# An antibody Fv against a TusE/DsrC/DsvC family sulfur relay protein

The target is a TusE/DsrC/DsvC family sulfur relay protein from Pseudomonadota.

Target sequence: MSEARATADTLLIEGTEYRLDQGGYLLDSSCWTKGFAEAMAVKESLQLNPEHWQLIEFARNHYFRYDDTPAMRVLVKWTRKQFGNENGNSRYLYRLFPEGPGKQLSLLAGLPKPVSCI

Starting Fv, numbered sequentially along each chain: VH: EVQLVESGGDLVKPGGSLKLSCAASGFTFSSYAMSWVRQTPDKRLEWVATIFRRENFVYYPDTVKGRFTISRDNAKNTLYLQMSSLKSEDTAMYYCTRGQKKGGALTGAMDYWGQGTSVTVSS VL: NIMMTQSPSSLAVSAGEKVTMNCKSSQSLLFGEDGKNYLAWYQQKPGQSPKLLIYWASNRYSGVPDRFTGSGSGTDFTLTISSVQTEDLAVYYCHQGFPEPPWTFGGGTKLEIK

Backbone model:
């Protein structure tokens, strides 16, 4: 198998093909669907619960408001407001997104690779 | 002073292609989301395309998706709209617009508009 | 898609009169995370490009005279001109910029001065 696969990859969902960049991020942001998020969750070994979906929606709306992905500080603050003080911390976010909240949230939400890694 | 100057509008036949340009000055172009908005002969306004700071983060309404491509060249402070498979309903004045920011957030409004460039699609 | 409906389509008034025009959206424009209504008003005078008047439903853009007032929330919005001047002859458009595309305009209200 060739390492020349530095180019886009794909996800296929019910006949719809979603192209990914070499980091696994959705290549065409306008194509995002909830079905894409579900397929990406399988690829990321995540079982999406209601809190995941609320964070995905928040991250997408945040991008349309700020022209940027939410920083860890922003995610922690929002999580505290929505899920209570005991869950308003990075430990809770890493439980939802074990491979990195910023990274996995952007993958699921069809957003660009975060500029600052968490 | 913020200025947006569109160019490239022309008379074209159905099925033709055209590339519009918008020269931006007086602000940090690379820091702003930019859009194209068109005004049809009946004076209706229609959002056509938006590009965010990231060149590959773009959005279109269904009416133009697959036929139009918005792009930007931040080194040249220029916004583009590549139009293909043009139809008579694409006849309009095309405006380059800047997304308003307030307190670091996009308000969803467009605070500067160019004077427009006219596109006519006719046999 | 969020549909935007403006009324009336046109009206004529004398200088100095109060004018009210309406904009309705098919879905709420109130964004829960920041409490903002993502509704803007634009003025387009004859032969000119549109100009931003009001953003976030009630915030007057820089340089806009205080006779222009935006109000409303959710799905029902109003632009009021408290004492119309002759230079206010224009078409007025509402626009929703809710934090998710697509973005849409109302059909416009044409204001004429008798």
């Amino acid at each position: 198998m060739s390492e020349a696969r530095a180019t886009a990859d794909t996800l296929l969902i019910e006949g719809t093909e979603y192209r990914l960049d070499q980091g696994g991020y959705l290549l065409d942001s306008s194509c995002w669907t909830k079905g894409f998020a579900e397929a990406m969750a399988v690829k990321e070994s995540l079982q999406l619960n209601p809190e995941h979906w609320q964070l995905i929606e928040f991250a997408r709306n945040h991008y349309f408001r700020y022209d940027d992905t939410p920083a860890m500080r922003v995610l922690v603050k929002w999580t505290r407001k929505q899920f209570g003080n005991e869950n308003g911390n990075s430990r809770y976010l890493y439980r939802l997104f074990p491979e990195g909240p910023g990274k996995q949230l952007s993958l699921l939400a069809g957003l660009p690779k975060p500029v600052s890694c968490i | 002073e913020v200025q947006l100057v569109e160019s490239g509008g022309d008379l074209v036949k159905p099925g033709g292609s055209l590339k519009l340009s918008c020269a931006a000055s007086g602000f940090t172009f690379s820091s702003y989301a930019m859009s194209w908005v068109r005004q049809t002969p009946d004076k209706r306004l229609e959002w056509v395309a938006t590009i965010f700071r990231r060149e590959n983060f773009v959005y279109y309404p269904d009416t133009v998706k697959g036929r139009f491509t918005i792009s930007r060249d931040n080194a040249k402070n220029t916004l583009y709209l590549q139009m293909s498979s043009l139809k008579s309903e694409d006849t309009a004045m095309y405006y380059c617009t800047r997304g308003q920011k307030k307190g670091g957030a996009l308000t969803g409004a467009m605070d500067y508009w160019g004077q427009g460039t006219s596109v006519t699609v006719s046999s | 898609n969020i549909m935007m409906t403006q009324s009336p389509s046109s009206l004529a008034v004398s200088a100095g009169e109060k004018v009210t025009m309406n904009c309705k959206s098919s879905q709420s424009l109130l964004f829960g995370e920041d409490g903002k209504n993502y509704l803007a008003w634009y003025q387009q005078k004859p032969g000119q490009s549109p100009k931003l008047l009001i953003y976030w439903a009630s915030n007057r853009y820089s340089g806009v005279p205080d006779r222009f007032t935006g109000s409303g929330s959710g799905t029902d919005f109003t632009l009021t001109i408290s004492s119309v001047q002759t230079e206010d002859l224009a078409v007025y458009y509402c626009h929703q910029g809710f934090p998710e595309p697509p973005w849409t305009f109302g059909g416009g209200t044409k204001l004429e001065i008798k």

All structures and outcomes here are computed rather than measured, with each edit's effect drawn from a comparison of predicted interfaces.

## CDR-H2 and CDR-L3

The first edit is heavy-chain Arg54Lys. The arginine rests against target Pro112 and hydrogen-bonds to the backbone of target Lys113. The predicted effect on binding is a wash, and the starting Fv remains the working design. Lysine gives up both contacts and forms a salt bridge with target Asp68, so one positive side chain seems to do about as well as the other.

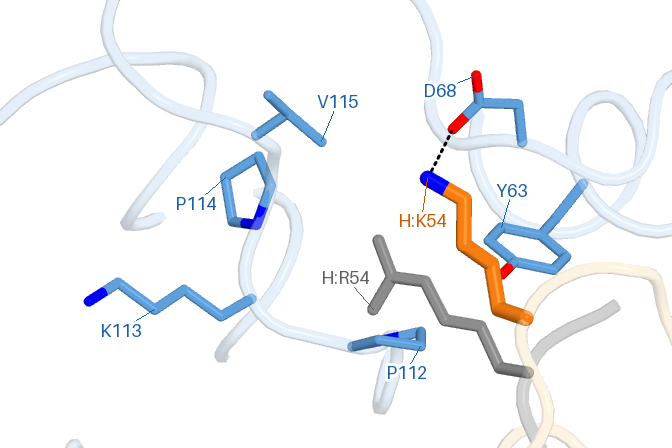
Heavy-chain Arg54Lys, with the old side chain in gray, the new one in orange and target residues, including Asp68, Pro112 and Lys113, in blue. Only one of the repeated predictions is pictured each time, with dashes for its possible hydrogen bonds; the discussion ignores those that don't recur across predictions.

Light-chain Pro99Gly removes a CDR-L3 ring that lies against target Asn61 and Arg65. Compared with the working design, this variant's predicted binding is worse. Glycine only grazes target Phe64. The edit probably costs both a packing surface and the backbone rigidity that proline provides.

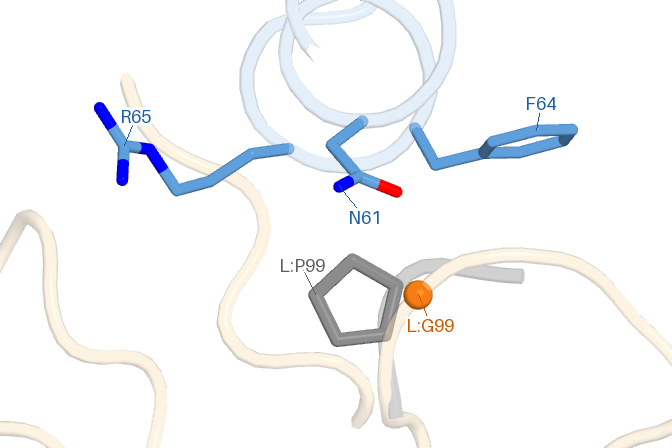
Light-chain Pro99Gly beside target Asn61, Phe64 and Arg65.

Heavy-chain Phe52Arg replaces a ring that packs against target Tyr63, Phe64 and Asp67. With arginine in place, the Fv is predicted to bind far more loosely. The new side chain forms a salt bridge with Asp67 and hydrogen-bonds to the backbone of Tyr63 and Phe64, but it no longer packs against Tyr63. Heavy-chain Arg54 also loses its hold on target Pro112 and Lys113. The polar gains apparently cannot replace a ring on this aromatic surface.

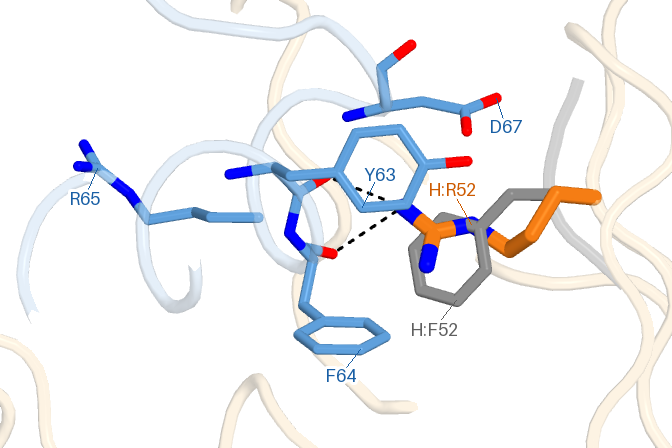
Heavy-chain Phe52Arg beside target Tyr63, Phe64 and Asp67.

Heavy-chain Phe57Trp enlarges a ring that touches target Ser29, Tyr63, Leu111 and Pro112. Its likely effect on binding is about nil, and phenylalanine stays. Tryptophan keeps Tyr63 and Pro112 but trades Ser29 and Leu111 for target Asp67 and Asp68. Nearby, heavy-chain Tyr59 gains a hydrogen bond while heavy-chain Arg54 and Val58 lose theirs. The site appears to accept another large aromatic, with gains and losses roughly cancelling.

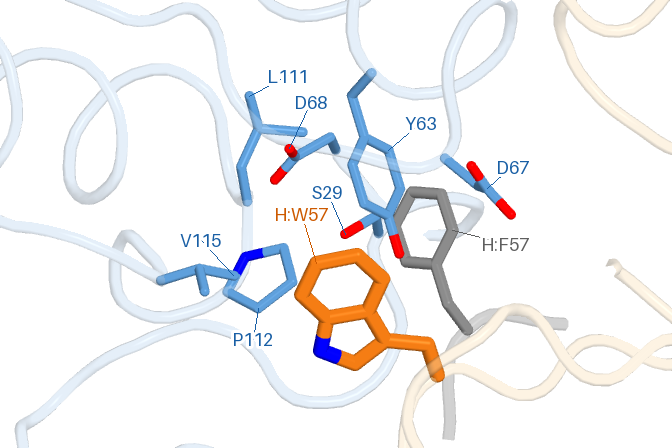
Heavy-chain Phe57Trp among target Ser29, Tyr63, Asp67, Asp68, Leu111 and Pro112.

## CDR-L1 and CDR-H2

Light-chain Asp34Lys reverses the charge of a CDR-L1 residue that packs against target Arg65 and forms a salt bridge with it. Set against the working design, the variant has far worse predicted binding. Lysine finds no stable partner, and neighboring light-chain Glu33 loses its hydrogen bond to target Trp78. The lost charge pair is the likely cause, perhaps compounded by repulsion from Arg65.

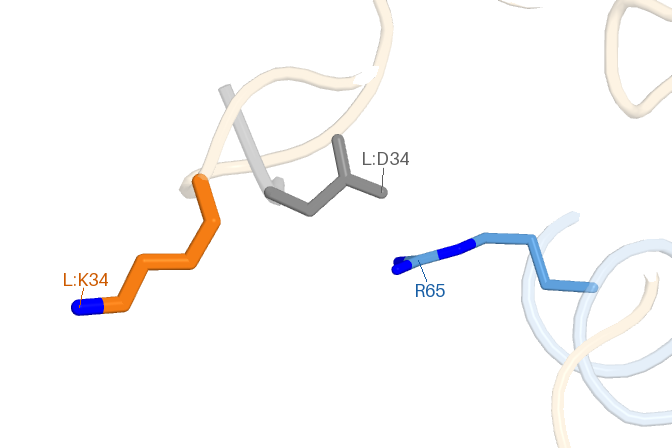
Light-chain Asp34Lys beside target Arg65.

Light-chain Tyr38Glu changes a residue that only brushes target Arg65. The resulting Fv is expected to bind more loosely. Glutamate makes equally little contact and forms no salt bridge, while the hydrogen bonds from light-chain Glu33 to target Trp78 and from heavy-chain Val58 to target Ser29 disappear. The residue's own contacts do not explain the result, although the tyrosine ring may help support its loop.

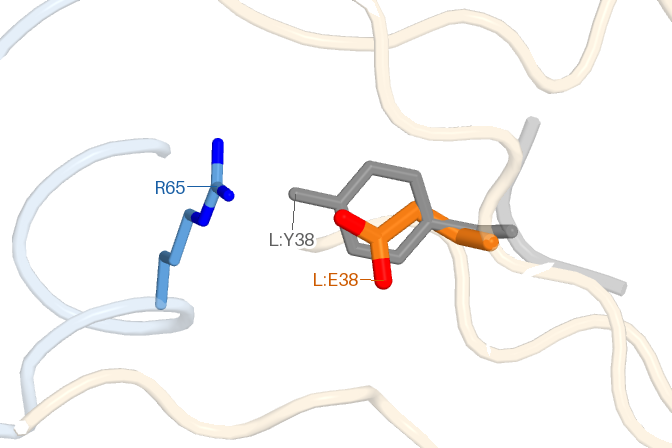
Light-chain Tyr38Glu beside target Arg65.

Heavy-chain Phe52Leu puts an aliphatic side chain in place of the ring that meets target Tyr63, Phe64 and Asp67. The prediction is impaired binding. Leucine still reaches the aromatic residues but misses Asp67, and heavy-chain Arg53 loses its salt bridge to target Asp68. Heavy-chain Arg54 shifts from target Pro112 and Lys113 to Tyr63. Hydrophobicity alone seems insufficient here, and the breadth of a flat ring probably matters too.

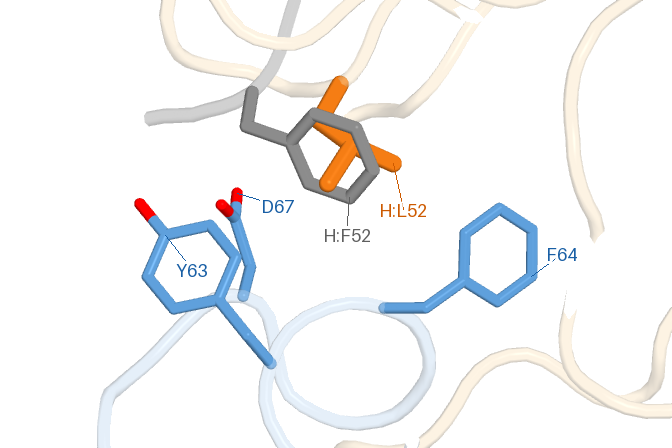
Heavy-chain Phe52Leu beside target Tyr63, Phe64 and Asp67.

Light-chain Glu33Asn shortens and neutralizes a side chain that lies against target Trp78 and hydrogen-bonds to it. This variant's computed binding is weaker than the working design's. Asparagine makes only glancing contact with target Phe58, Arg65 and Trp78. It is probably too short to keep the hydrogen bond, though the lost charge may also contribute.

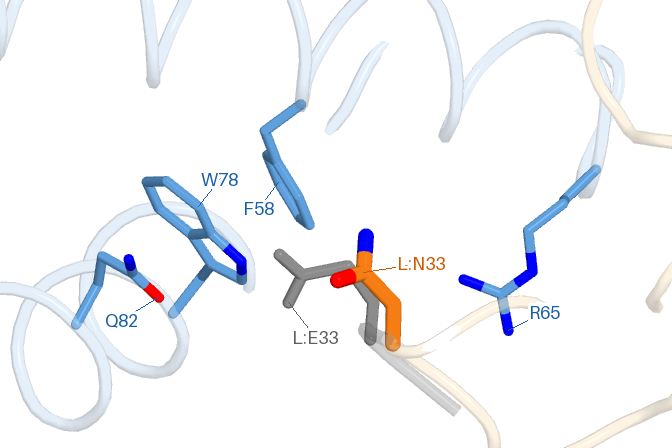
Light-chain Glu33Asn near target Phe58, Arg65 and Trp78.

## The surface around target Phe64

Heavy-chain Phe52Tyr adds a hydroxyl to the ring that sits against target Tyr63, Phe64 and Asp67. With this edit the Fv is predicted to bind more tightly, and the variant becomes the working design. Tyrosine packs against the same residues. Elsewhere, heavy-chain Arg54 gains a salt bridge with target Asp68, and heavy-chain Val58 loses its backbone hydrogen bond to target Ser29. A ring with a polar tip may suit a site that is partly aromatic and partly acidic, but no hydrogen bond from the hydroxyl appears to account for the gain.

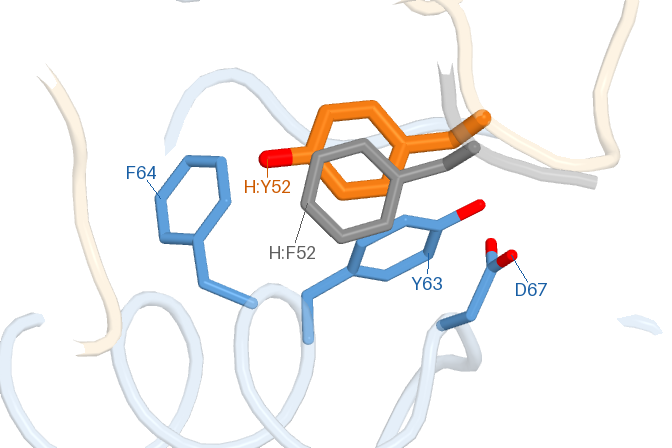
Heavy-chain Phe52Tyr beside target Tyr63, Phe64 and Asp67.

Light-chain Glu100Phe replaces a CDR-L3 glutamate that, in the working design, forms a salt bridge with target Arg60 and leans on target Phe64. Binding is likely to be greatly impaired. Phenylalanine packs against target Arg60, Asn61 and Phe64 but cannot pair with the arginine's charge. Heavy-chain Arg54 also loses its salt bridge. Extra hydrophobic contact seems a poor exchange for an acid at this position.

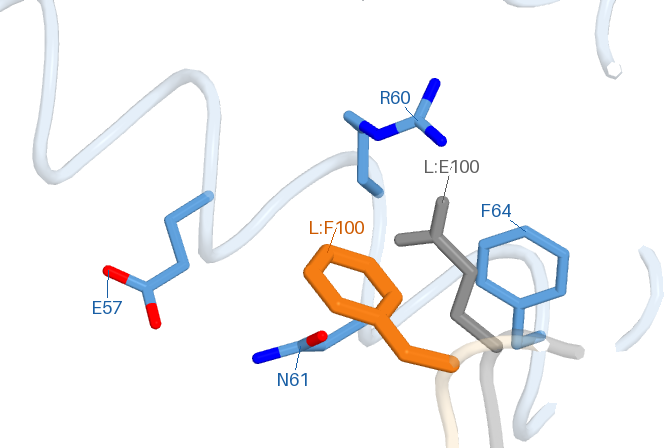
Light-chain Glu100Phe beside target Arg60, Asn61 and Phe64.

Heavy-chain Tyr59Phe removes the hydroxyl from a ring that contacts target Ser29, Ser30 and Phe64. Its predicted binding is better than the working design's, so it is carried forward along with heavy-chain Phe52Tyr. Phenylalanine keeps the same partners. Heavy-chain Val58 regains its backbone hydrogen bond to Ser29, while heavy-chain Arg54 gives up the salt bridge with target Asp68. The hydroxyl had no hydrogen bond to the target, so removing it may spare the cost of burying a polar group and let the loop settle against Ser29.

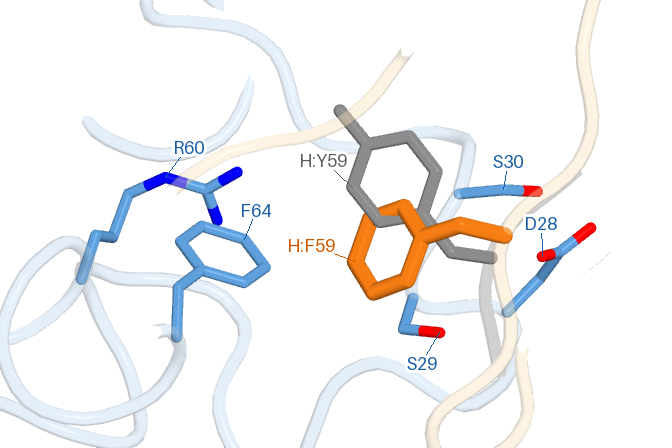
Heavy-chain Tyr59Phe beside target Ser29, Ser30 and Phe64.

Heavy-chain Tyr52Pro replaces the tyrosine, which now packs against target Phe64 and Asp67. With proline there, the Fv is expected to bind far more loosely. Proline touches only Asp67. Heavy-chain Arg53 loses its salt bridge to that residue, and heavy-chain Arg54 moves from target Pro112 and Lys113 to Asp68. Besides removing the aromatic contact, proline probably distorts CDR-H2.

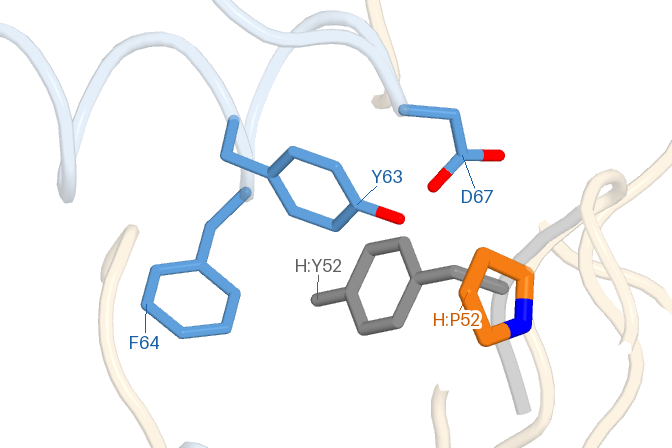
Heavy-chain Tyr52Pro beside target Tyr63, Phe64 and Asp67.

Light-chain Pro99Glu introduces an acid where proline rests against target Arg65. The modelled outcome is a large loss of binding. Glutamate packs against target Asn61 without forming a salt bridge to Arg65, and light-chain Asp34 stops packing against that arginine. Together with the glycine variant, this suggests that proline's shape and stiffness matter more here than a complementary charge.

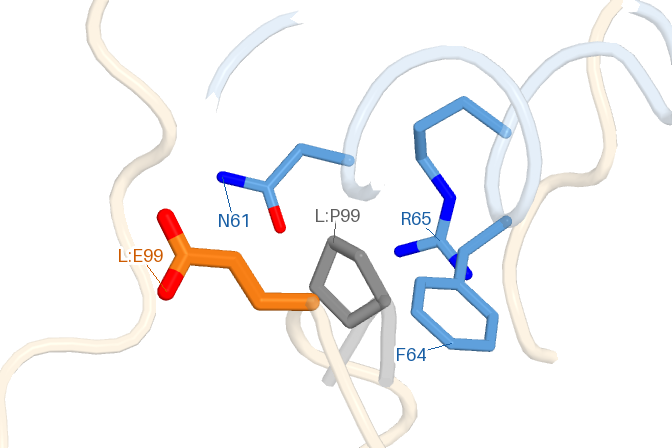
Light-chain Pro99Glu beside target Asn61, Phe64 and Arg65.

## The loops facing target Tyr63 to Asp67

Light-chain Asp34Pro replaces the aspartate that pairs with target Arg65 and lies against it. Relative to the working design, predicted binding is far worse. Like lysine, proline makes no lasting contact, and light-chain Glu33 again loses its hydrogen bond to target Trp78. Proline is uncharged, so repulsion cannot explain both results. What the variants share is the loss of the aspartate, which probably helps seat CDR-L1 through its salt bridge.

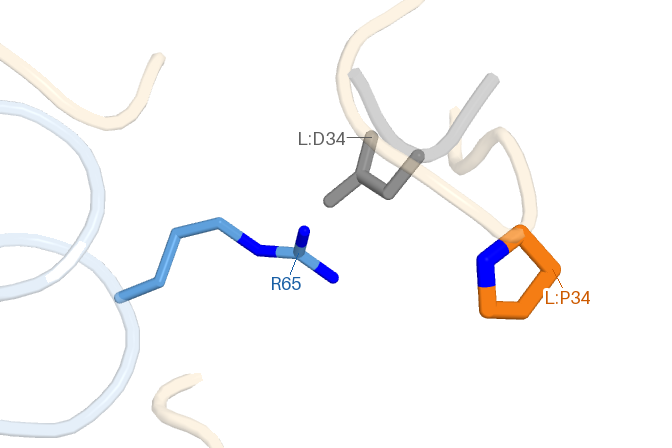
Light-chain Asp34Pro beside target Arg65.

Heavy-chain Tyr52Lys puts a flexible, positive side chain where the ring meets target Phe64 and Asp67. This Fv is predicted to bind much more weakly. Lysine forms a salt bridge with Asp67, hydrogen-bonds to the Phe64 backbone and touches target Tyr63. However, neither it nor heavy-chain Phe57 now packs against Phe64, and heavy-chain Arg54 and Val58 lose hydrogen bonds. As with arginine, pairing with Asp67 appears not to repay the loss of the ring.

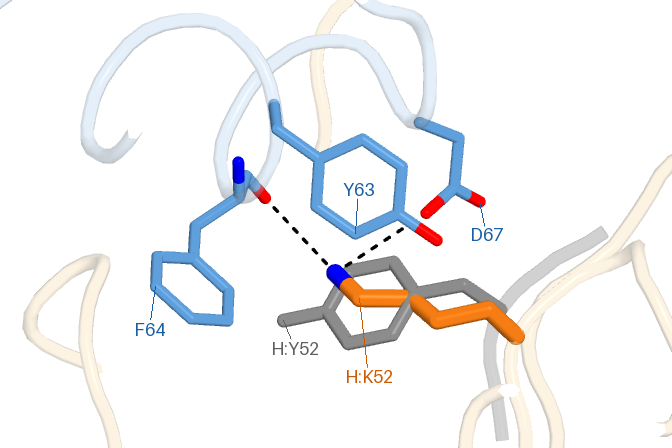
Heavy-chain Tyr52Lys beside target Tyr63, Phe64 and Asp67.

Heavy-chain Phe57His brings a smaller, more polar ring to a position now touching target Ser29, Tyr63, Phe64, Leu111 and Pro112. The probable result is severely impaired binding. Histidine hydrogen-bonds to Tyr63 and still packs against it and Pro112, but it loses the other partners. The hydrogen bonds from heavy-chain Val58 to Ser29 and from heavy-chain Lys65 to target Ser30 also vanish. Since tryptophan is tolerated, the site seems to need a large, mostly nonpolar ring.

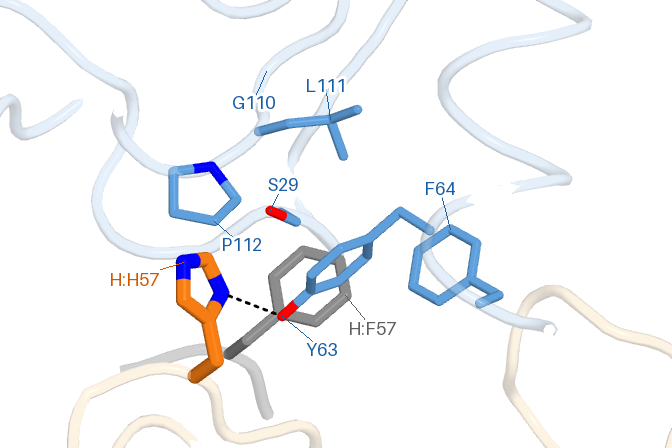
Heavy-chain Phe57His among target Ser29, Tyr63, Phe64, Leu111 and Pro112.

Heavy-chain Leu106Tyr alters a CDR-H3 residue that packs against target Arg65 and shares a backbone-to-backbone hydrogen bond with it. The variant's computed binding is about equal to the working design's, and leucine is retained. Tyrosine keeps the hydrogen bond and packs against target Asp67 instead. The position is probably tolerant because that bond does not involve the side chain.

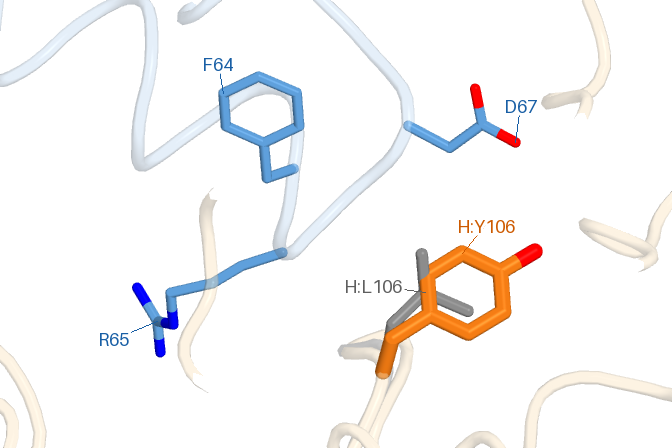
Heavy-chain Leu106Tyr beside target Phe64, Arg65 and Asp67.

## The complete interface

The best design overall carries heavy-chain Phe52Tyr/Tyr59Phe and an unchanged light chain. Its predicted binding is far better than that of the starting Fv, and its interface is modelled with confidence.

Final sequence: VH: EVQLVESGGDLVKPGGSLKLSCAASGFTFSSYAMSWVRQTPDKRLEWVATIYRRENFVFYPDTVKGRFTISRDNAKNTLYLQMSSLKSEDTAMYYCTRGQKKGGALTGAMDYWGQGTSVTVSS VL: NIMMTQSPSSLAVSAGEKVTMNCKSSQSLLFGEDGKNYLAWYQQKPGQSPKLLIYWASNRYSGVPDRFTGSGSGTDFTLTISSVQTEDLAVYYCHQGFPEPPWTFGGGTKLEIK

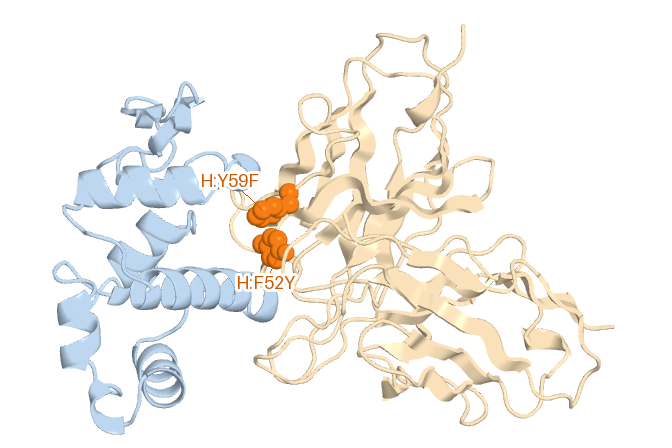
The whole final complex, with the target in pale blue, the Fv in pale orange and the side chains that differ from the start as orange spheres.

On the target surface around Tyr63 and Phe64, the predictions favor aromatic rings from CDR-H2. Tyrosine does best at heavy-chain position 52, phenylalanine or tryptophan suits position 57, and phenylalanine is preferred to tyrosine at position 59. The value of a hydroxyl therefore depends on where the ring sits.

Around target Arg60, Arg65 and Trp78, they favor well-placed acids from the light chain: Glu100 for Arg60, Asp34 for Arg65 and Glu33 for Trp78. Light-chain Pro99 and Tyr38 are best kept, the latter hydrogen-bonding to Arg65 in the final model. Heavy-chain Arg53 pairs with target Asp67 and Asp68, although no variant tests it. There is more latitude at heavy-chain position 54, which accepts arginine or lysine, and position 106, which accepts leucine or tyrosine.

The predictions argue against a basic residue, leucine or proline at heavy-chain position 52, histidine at heavy-chain position 57, and removal of the light-chain acids. They also discourage adding a charge merely because an opposite one lies nearby, since on this target the ring it would displace is usually worth more.